The target is a thioesterase from Alphaproteobacteria: MKLTDFPVHAYDKLRYGDTDRQGHINNAVFGTFLETGRCELLENGFGASWRKAGSSIVIVRQELDFIAEILWPGRVEIGTAVLKLGNSSIRLEQAVFQGETLVAKAETVLVHLGLDKRPAPLPDAARTVLIRLTRPCA

The starting binder is a 117-residue nanobody: QVQLQESGGGLVQPGGSLRLSCAASGSISSIGDVGWYRQAPGKQREPVAISFSSGNLKYAEPVKGRFTISRDNAQNKVYLQMNSLKPEDTAVYYCWLIDGDDGPISWGQGTQVTVSS

Here is the predicted structure of the unmutated complex.
């Protein structure tokens, strides 16, 4: 698994204030890196048209595997791809790298909510874009 | 896991027709969204025709009126009828589908379509 296998890339600069007493980036901060990656995919995938429709997208589940420590200083790279696409849901796969080292993996489930705050079908235009934002098959 | 096999590609003269088929096998529960994307040399993969689980159909502008997507949910097959083919339609055509409501997106290996005299 390499960063270049992912269709969407993002990055974050590491902050000194996020280090723990052992000099490693605090595990709680890994969620913010995943958020940076998700936002990059949503901006490239949906663009502004979907958000103007008055609907919303929410996280309903996140599974995060801590693989290696992240060392300050430096930055992390985040790869994001669509893993599964349901009627109203998007399952993303994400990976966090420091250099060439895989430091974390995640799967995140997003749900599209209509104006009544219940799950609603993803718009066809959004589905068209999201389908191509997958990792290459093995 | 779902496996997709495309067939029906080949060499055809301008104005000709081809029918692409995509057979899904393996552990598939039902066909959700299905479609065809294509990739010409040096270009990004682009949508051609999509049959959404909603019942809506979408065609790329260059192929409207010439291409027809259809599906056979009972046999887990998807088709693309391509009429009035043009050299600009030359590409590798990829079938894809979503397994059920929240299943993974599966892609086929692709089939080459070449339109030239």
């Amino acid at each position: 698994m390499k960063l270049t296998d992912f269709p969407v890339h993002a990055y974050d600069k590491l902050r000194y204030g996020d280090t723990d007493r052992q000099g490693h980036i605090n595990n709680a901060v890994f969620g913010t890196f995943l958020e940076t990656g998700r936002c990059e995919l949503l901006e490239n995938g949906f663009g502004a048209s979907w958000r103007k429709a008055g609907s919303s997208i929410v996280i309903v589940r996140q599974e995060l595997d801590f693989i290696a420590e992240i060392l300050w200083p430096g930055r992390v790279e985040i790869g994001t791809a669509v893993l599964k696409l349901g009627n109203s849901s998007i399952r993303l796969e994400q990976a966090v790298f420091q250099g060439e080292t895989l430091v974390a993996k995640a799967e995140t489930v997003l749900v599209h909510l209509g104006l009544d705050k219940r799950p609603a079908p993803l718009p066809d235009a959004a589905r068209t874009v999201l389908i191509r934002l997958t990792r290459p098959c093995a | 896991q779902v496996q997709l096999q495309e067939s029906g590609g080949g060499l055809v003269q301008p104005g000709g027709s081809l029918r692409l088929s995509c057979a899904a096998s393996g552990s598939i529960s039902s066909i959700g969204d299905v479609g065809w994307y294509r990739q010409a040399p040096g270009k990004q993969r682009e949508p051609v025709a999509i049959s959404f689980s909603s019942g809506n159909l979408k065609y790329a502008e260059p192929v409207k009126g010439r291409f027809t997507i259809s599906r056979d949910n009972a046999q887990n097959k998807v088709y693309l009828q391509m009429n009035s083919l043009k050299p600009e339609d030359t590409a590798v055509y990829y079938c894809w589908l979503i397994d059920g409501d929240d299943g993974p997106i599966s892609w086929g290996q692709g089939t080459q379509v070449t339109v030239s005299s």

The target site spans a strand from V82 to L85, the loop residues G86 and N87, and a helix bearing D124, R127, T128, I131 and R132, with T134 and A138 just beyond. Numbering is sequential along each chain, not by an antibody scheme.

Each trial mutates the best design so far, called the baseline. All structures and changes in binding are predicted, not measured.

Problem: Does the D101G variant bind the target more tightly than the starting nanobody?

Solution: No, it is predicted to bind about as tightly. Removing this acidic side chain from the binder's CDR3 loop leaves the nanobody as it began, without a reliable placement on the target. The baseline stays.

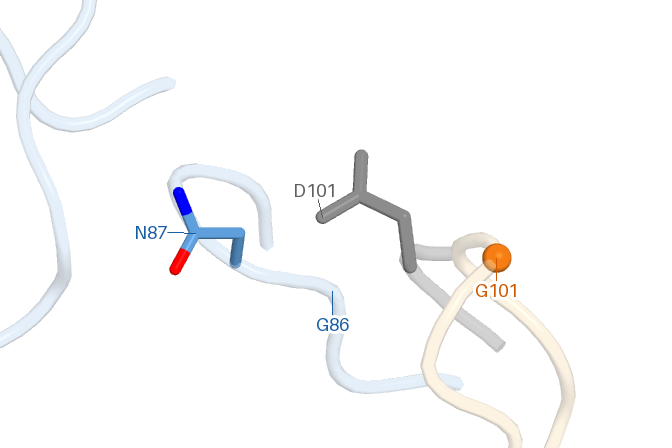
D101G near target G86 and N87, with the old side chain gray, the new one orange and the target's residues blue. In every panel, a dashed line is a polar contact in that particular model; a bond that most other predictions lack is treated as absent in the text.

Problem: What does D33S do to affinity?

Solution: Predicted affinity decreases. A small, neutral serine replaces an aspartate in CDR1, but neither design docks convincingly, so there are no contacts to explain the loss.

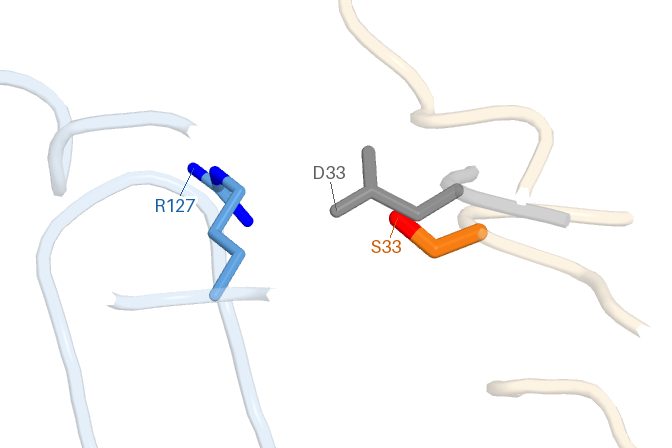
D33S with target R127.

Problem: After S54K, does the nanobody bind more or less avidly?

Solution: Less avidly, the prediction suggests. The mutation adds a long, positive side chain to CDR2. The binder's position remains uncertain, as does the reason for the decline.

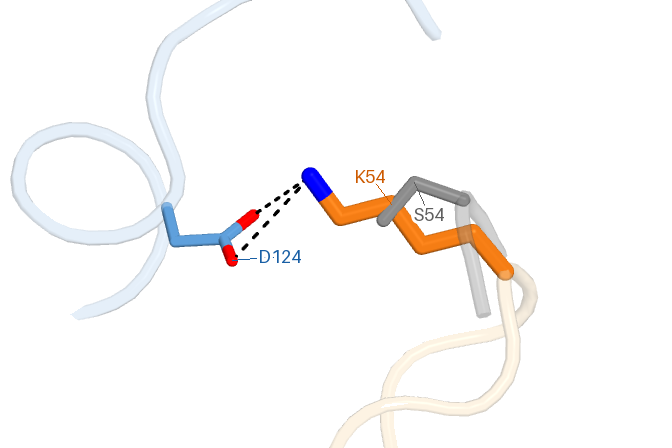
S54K with target D124.

Problem: Which binds more tightly, the D33K variant or the baseline?

Solution: The baseline is expected to. Reversing this CDR1 charge yields no dependable binding arrangement. Since serine also fared worse, the aspartate's negative charge may be useful.

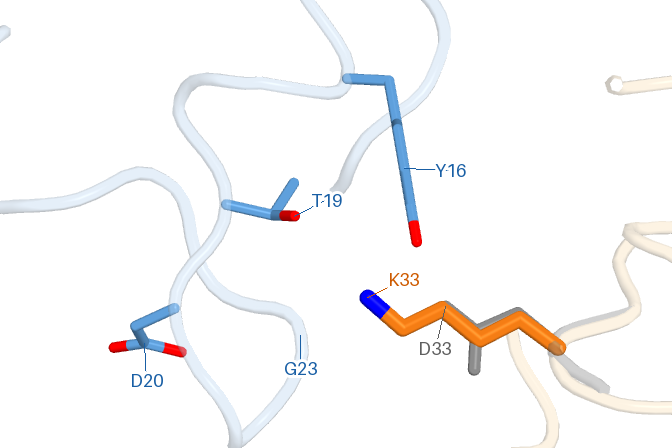
D33K in an overlay with target Y16, T19, D20 and G23.

Problem: Does the F52R variant bind more tightly than the baseline?

Solution: Yes, far more tightly in the prediction. With arginine replacing phenylalanine in CDR2, the nanobody settles into a defined position. Its R52 forms a salt bridge with target D124 and lies against target R127. Pairing with the acid, which phenylalanine cannot do, probably outweighs the repulsion between the two arginines. F52R joins the baseline.

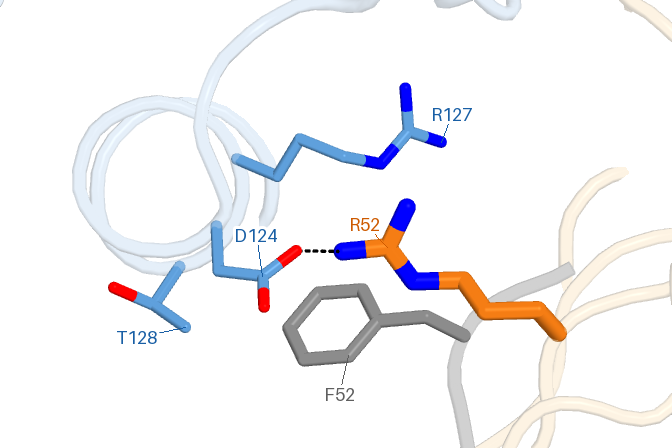
F52R with target D124, R127 and T128.

Problem: How does D33H+G103N affect affinity?

Solution: Computed affinity falls sharply. In the baseline, binder D33 makes a salt bridge to target R127, while G103 in CDR3 shares a backbone hydrogen bond with target L85. The variant gives up both the acid and the flexible glycine and no longer docks reliably. This trial cannot separate the two effects.

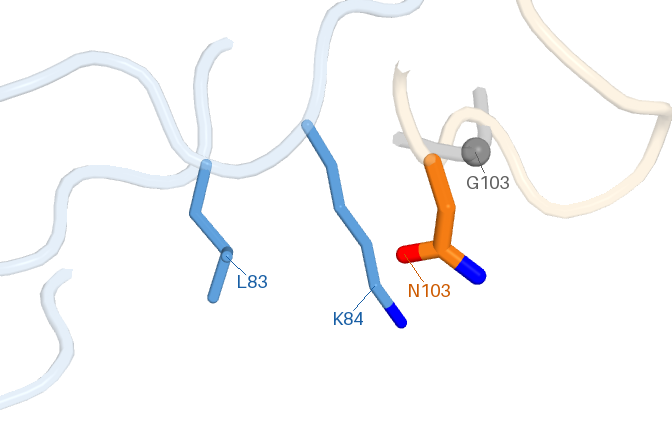
The G103N part of D33H+G103N, overlaid beside target L83 and K84.

Problem: After G103N alone, is binding more or less avid?

Solution: Much less avid, as modelled. This mutation is enough to unsettle the complex. Although the bond to target L85 uses only backbone atoms, glycine permits unusual backbone angles, and asparagine may fit poorly in the loop as it stands.

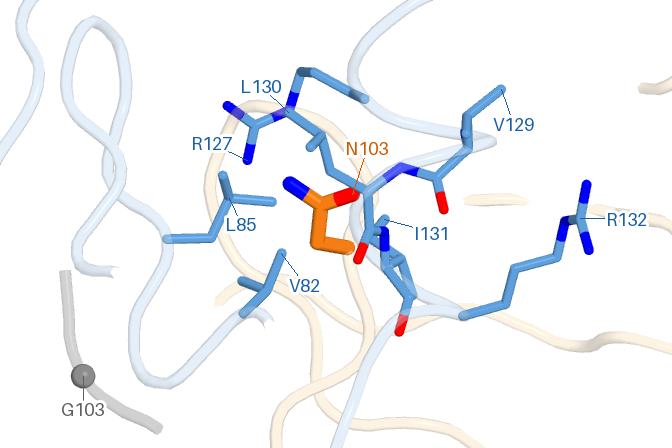
G103N in an overlay with target residues including V82, L85, R127 and I131.

Problem: Which binds more tightly, I50H+G103N or the baseline?

Solution: The baseline, by a wide predicted margin. Binder I50 in CDR2 only grazes target T128, and the variant with a more polar histidine there has no clear placement. G103N does similar damage alone, so the histidine's own effect is unknown.

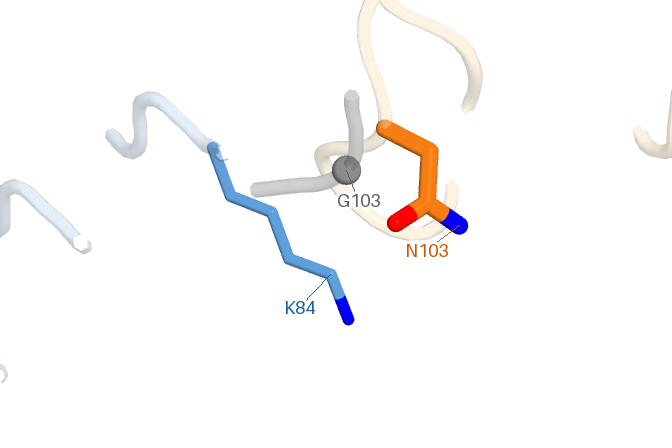
The G103N part of I50H+G103N, overlaid beside target K84.

Problem: Does the W96F variant bind more tightly than the baseline?

Solution: Yes, it is predicted to. At this CDR3 position, both tryptophan and phenylalanine rest against target I131, while binder I105 loses its contact with target L85 after the swap. The smaller ring may sit more comfortably against the helix, though the contacts alone do not explain the gain. W96F is carried forward with F52R.

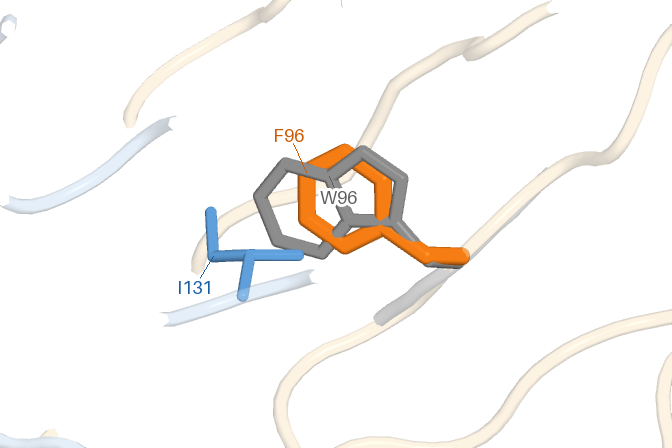
W96F with target I131.

Problem: What is the effect of K58E+G103N on affinity?

Solution: Predicted affinity drops steeply, and the docking becomes uncertain. Binder K58 in CDR2 had leaned on target D124 and formed a salt bridge with it. Glutamate should repel that acid, but with G103N also present, its share of the loss is unclear.

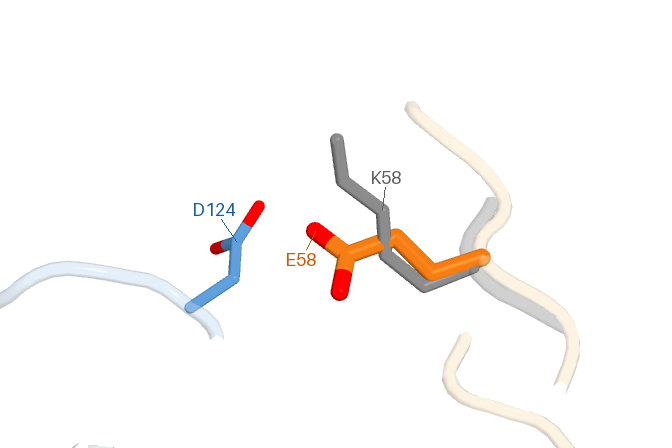
The K58E part of K58E+G103N, overlaid beside target D124.

Problem: With F96 now in place, does D33H+G103N make binding more or less avid?

Solution: Far less avid again, by prediction. The baseline links binder D33 to target R127 and binder G103 to target L85, whereas the variant finds no settled position. The new ring evidently does not compensate for this pair.

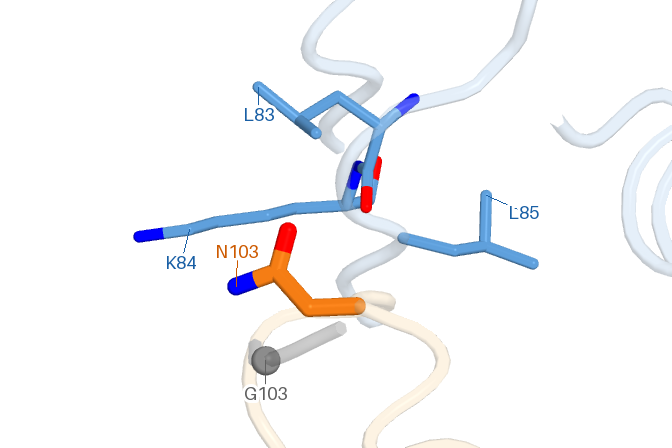
The G103N part of D33H+G103N, overlaid beside target L83, K84 and L85.

Problem: Which binds more tightly, R52F+G103N or the baseline?

Solution: The baseline is expected to bind much more tightly. Its R52 pairs with target D124, lies along R127 and hydrogen-bonds to N87. Phenylalanine can make neither polar interaction, and the variant cannot be placed with confidence. G103N again obscures what the other mutation costs.

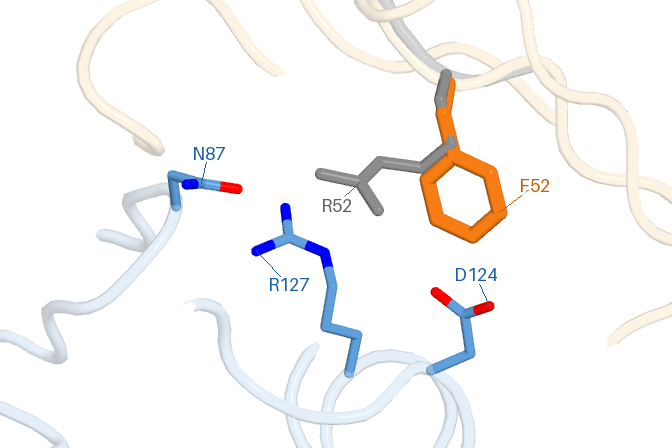
The R52F part of R52F+G103N, overlaid beside target N87, D124 and R127.

Problem: Does the F96S variant bind more tightly than the baseline?

Solution: No, modelled binding is far weaker. Phenylalanine covered target I131, but serine keeps no consistent contact, and the nanobody docks differently. As both aromatic residues reach I131, this position seems to need a substantial hydrophobic surface.

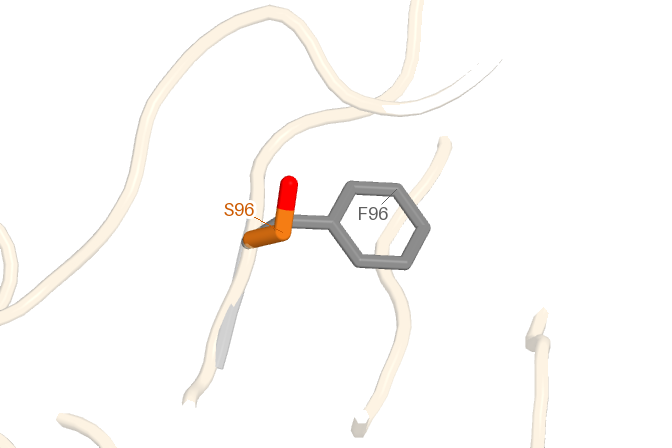
F96S in an overlay of the two binders.

Problem: How does G103N alone affect the affinity of the baseline carrying F96?

Solution: Computed affinity decreases greatly. The defined complex, with its backbone bond from binder G103 to target L85, again gives way to an uncertain one. Whichever ring occupies position 96, this version of CDR3 appears unable to accommodate asparagine.

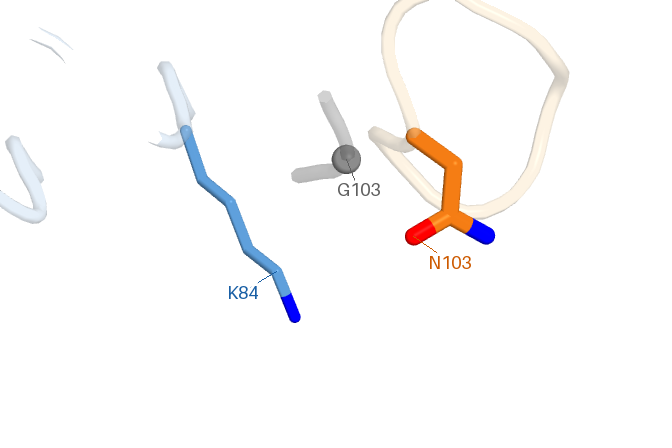
G103N overlaid beside target K84.

Problem: After D101Q, does the nanobody bind more or less avidly?

Solution: Apparently neither, as predicted binding is about the same. Aspartate and glutamine both just brush target L85, G86 and N87, which suggests that the charge matters little here. Binder I105 regains contact with target L85 without an evident benefit, and the mutation is not kept.

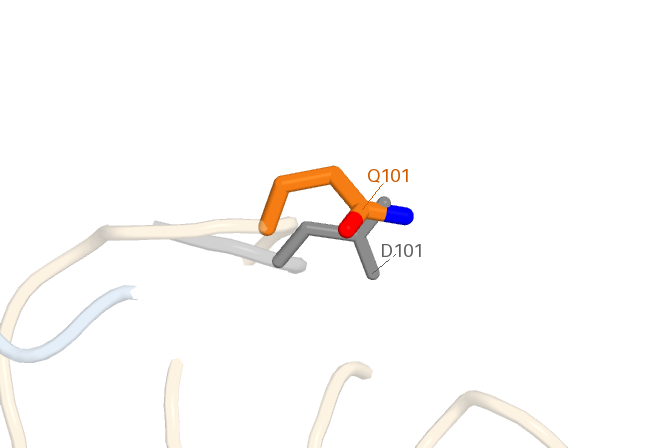
D101Q in close-up.

Problem: Which binds more tightly, G103N+P104T or the baseline?

Solution: The variant, according to the prediction. Binder N103 keeps the backbone hydrogen bond to target L85 and also nestles against L85 and G86. Binder P104 had pressed on target K84, whereas threonine only skims L83 and K84. Elsewhere in CDR3, I98 gains contact with target I131, and I105 with target L85.

G103N alone was very harmful on this same baseline, so its neighbour matters. Proline restricts the backbone, and replacing it plausibly lets the loop accommodate asparagine. P104T is not tried alone, so the gain cannot be divided between them. Both enter the baseline.

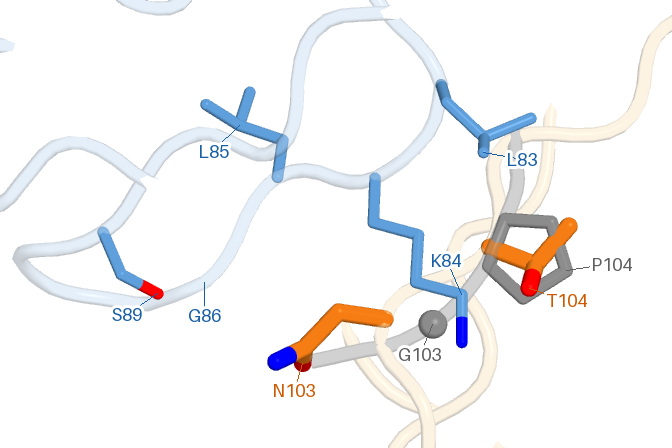
G103N+P104T with target L83, K84, L85, G86 and S89.

Problem: Does the N103V variant bind more tightly than the baseline?

Solution: No, it is predicted to bind less tightly. Valine retains the backbone bond and the contacts with target L85 and G86, and even adds K84, while binder K58 stops packing against target D124. That distant loss, or the backbone preferences of a beta-branched residue, may be responsible. The local contacts do not explain it.

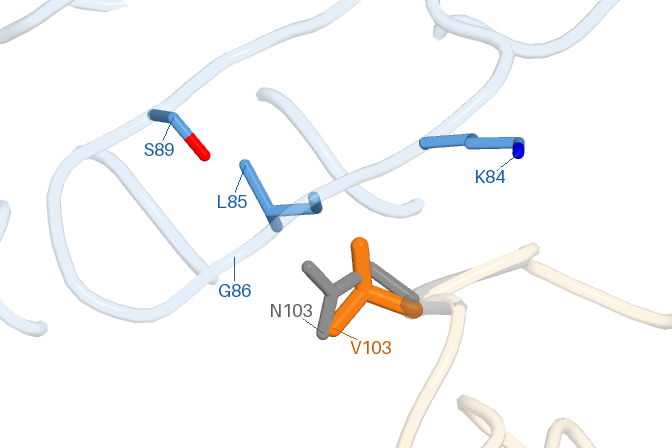
N103V with target K84, L85, G86 and S89.

Problem: What does T104W do to affinity?

Solution: It has no discernible effect on predicted affinity. Tryptophan lies against target L83 and K84, which threonine hardly reached, and binder I105 now meets both as well. Extra contact along this part of the strand seems to add little, so T104 stays.

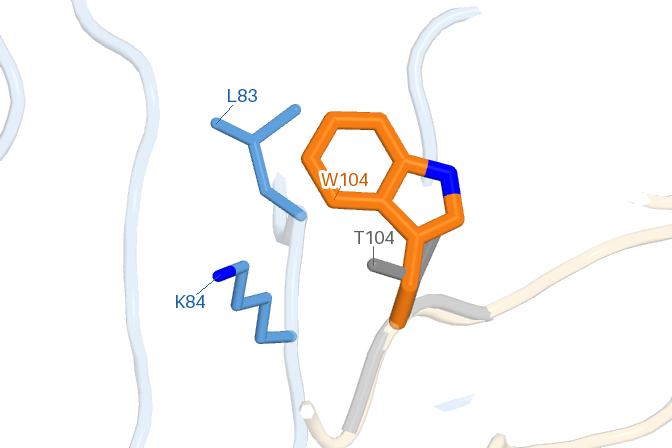
T104W with target L83 and K84.

The best design overall carries F52R+W96F+G103N+P104T and is predicted to bind far better than the start, with a confidently modelled interface: QVQLQESGGGLVQPGGSLRLSCAASGSISSIGDVGWYRQAPGKQREPVAISRSSGNLKYAEPVKGRFTISRDNAQNKVYLQMNSLKPEDTAVYYCFLIDGDDNTISWGQGTQVTVSS

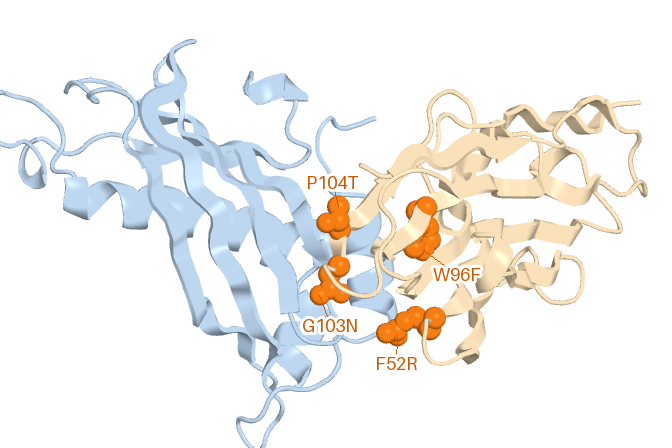
The final complex, with the target pale blue, the binder pale orange and the side chains changed from the start as orange spheres.

For this target, the predictions favor complementary charges at the helix: binder R52 and K58 facing target D124, and binder D33 facing target R127. They also favor hydrophobic cover for target I131, supplied by binder F96, I98, I105 and W107, with phenylalanine the best residue tried at 96. The framework contributes too, though these positions were never varied: binder Y37 and P47 meet target T128, Q44 hydrogen-bonds to target R132, and W107 to target T134.

At the strand, the predictions favor a backbone hydrogen bond from binder position 103 to target L85, with asparagine preferred once the neighbouring proline is gone. Position 104 accepts threonine or tryptophan, and 101 appears tolerant. The changes to avoid are removing the acid at 33, shrinking 96 to serine, putting valine at 103, and introducing N103 while P104 remains.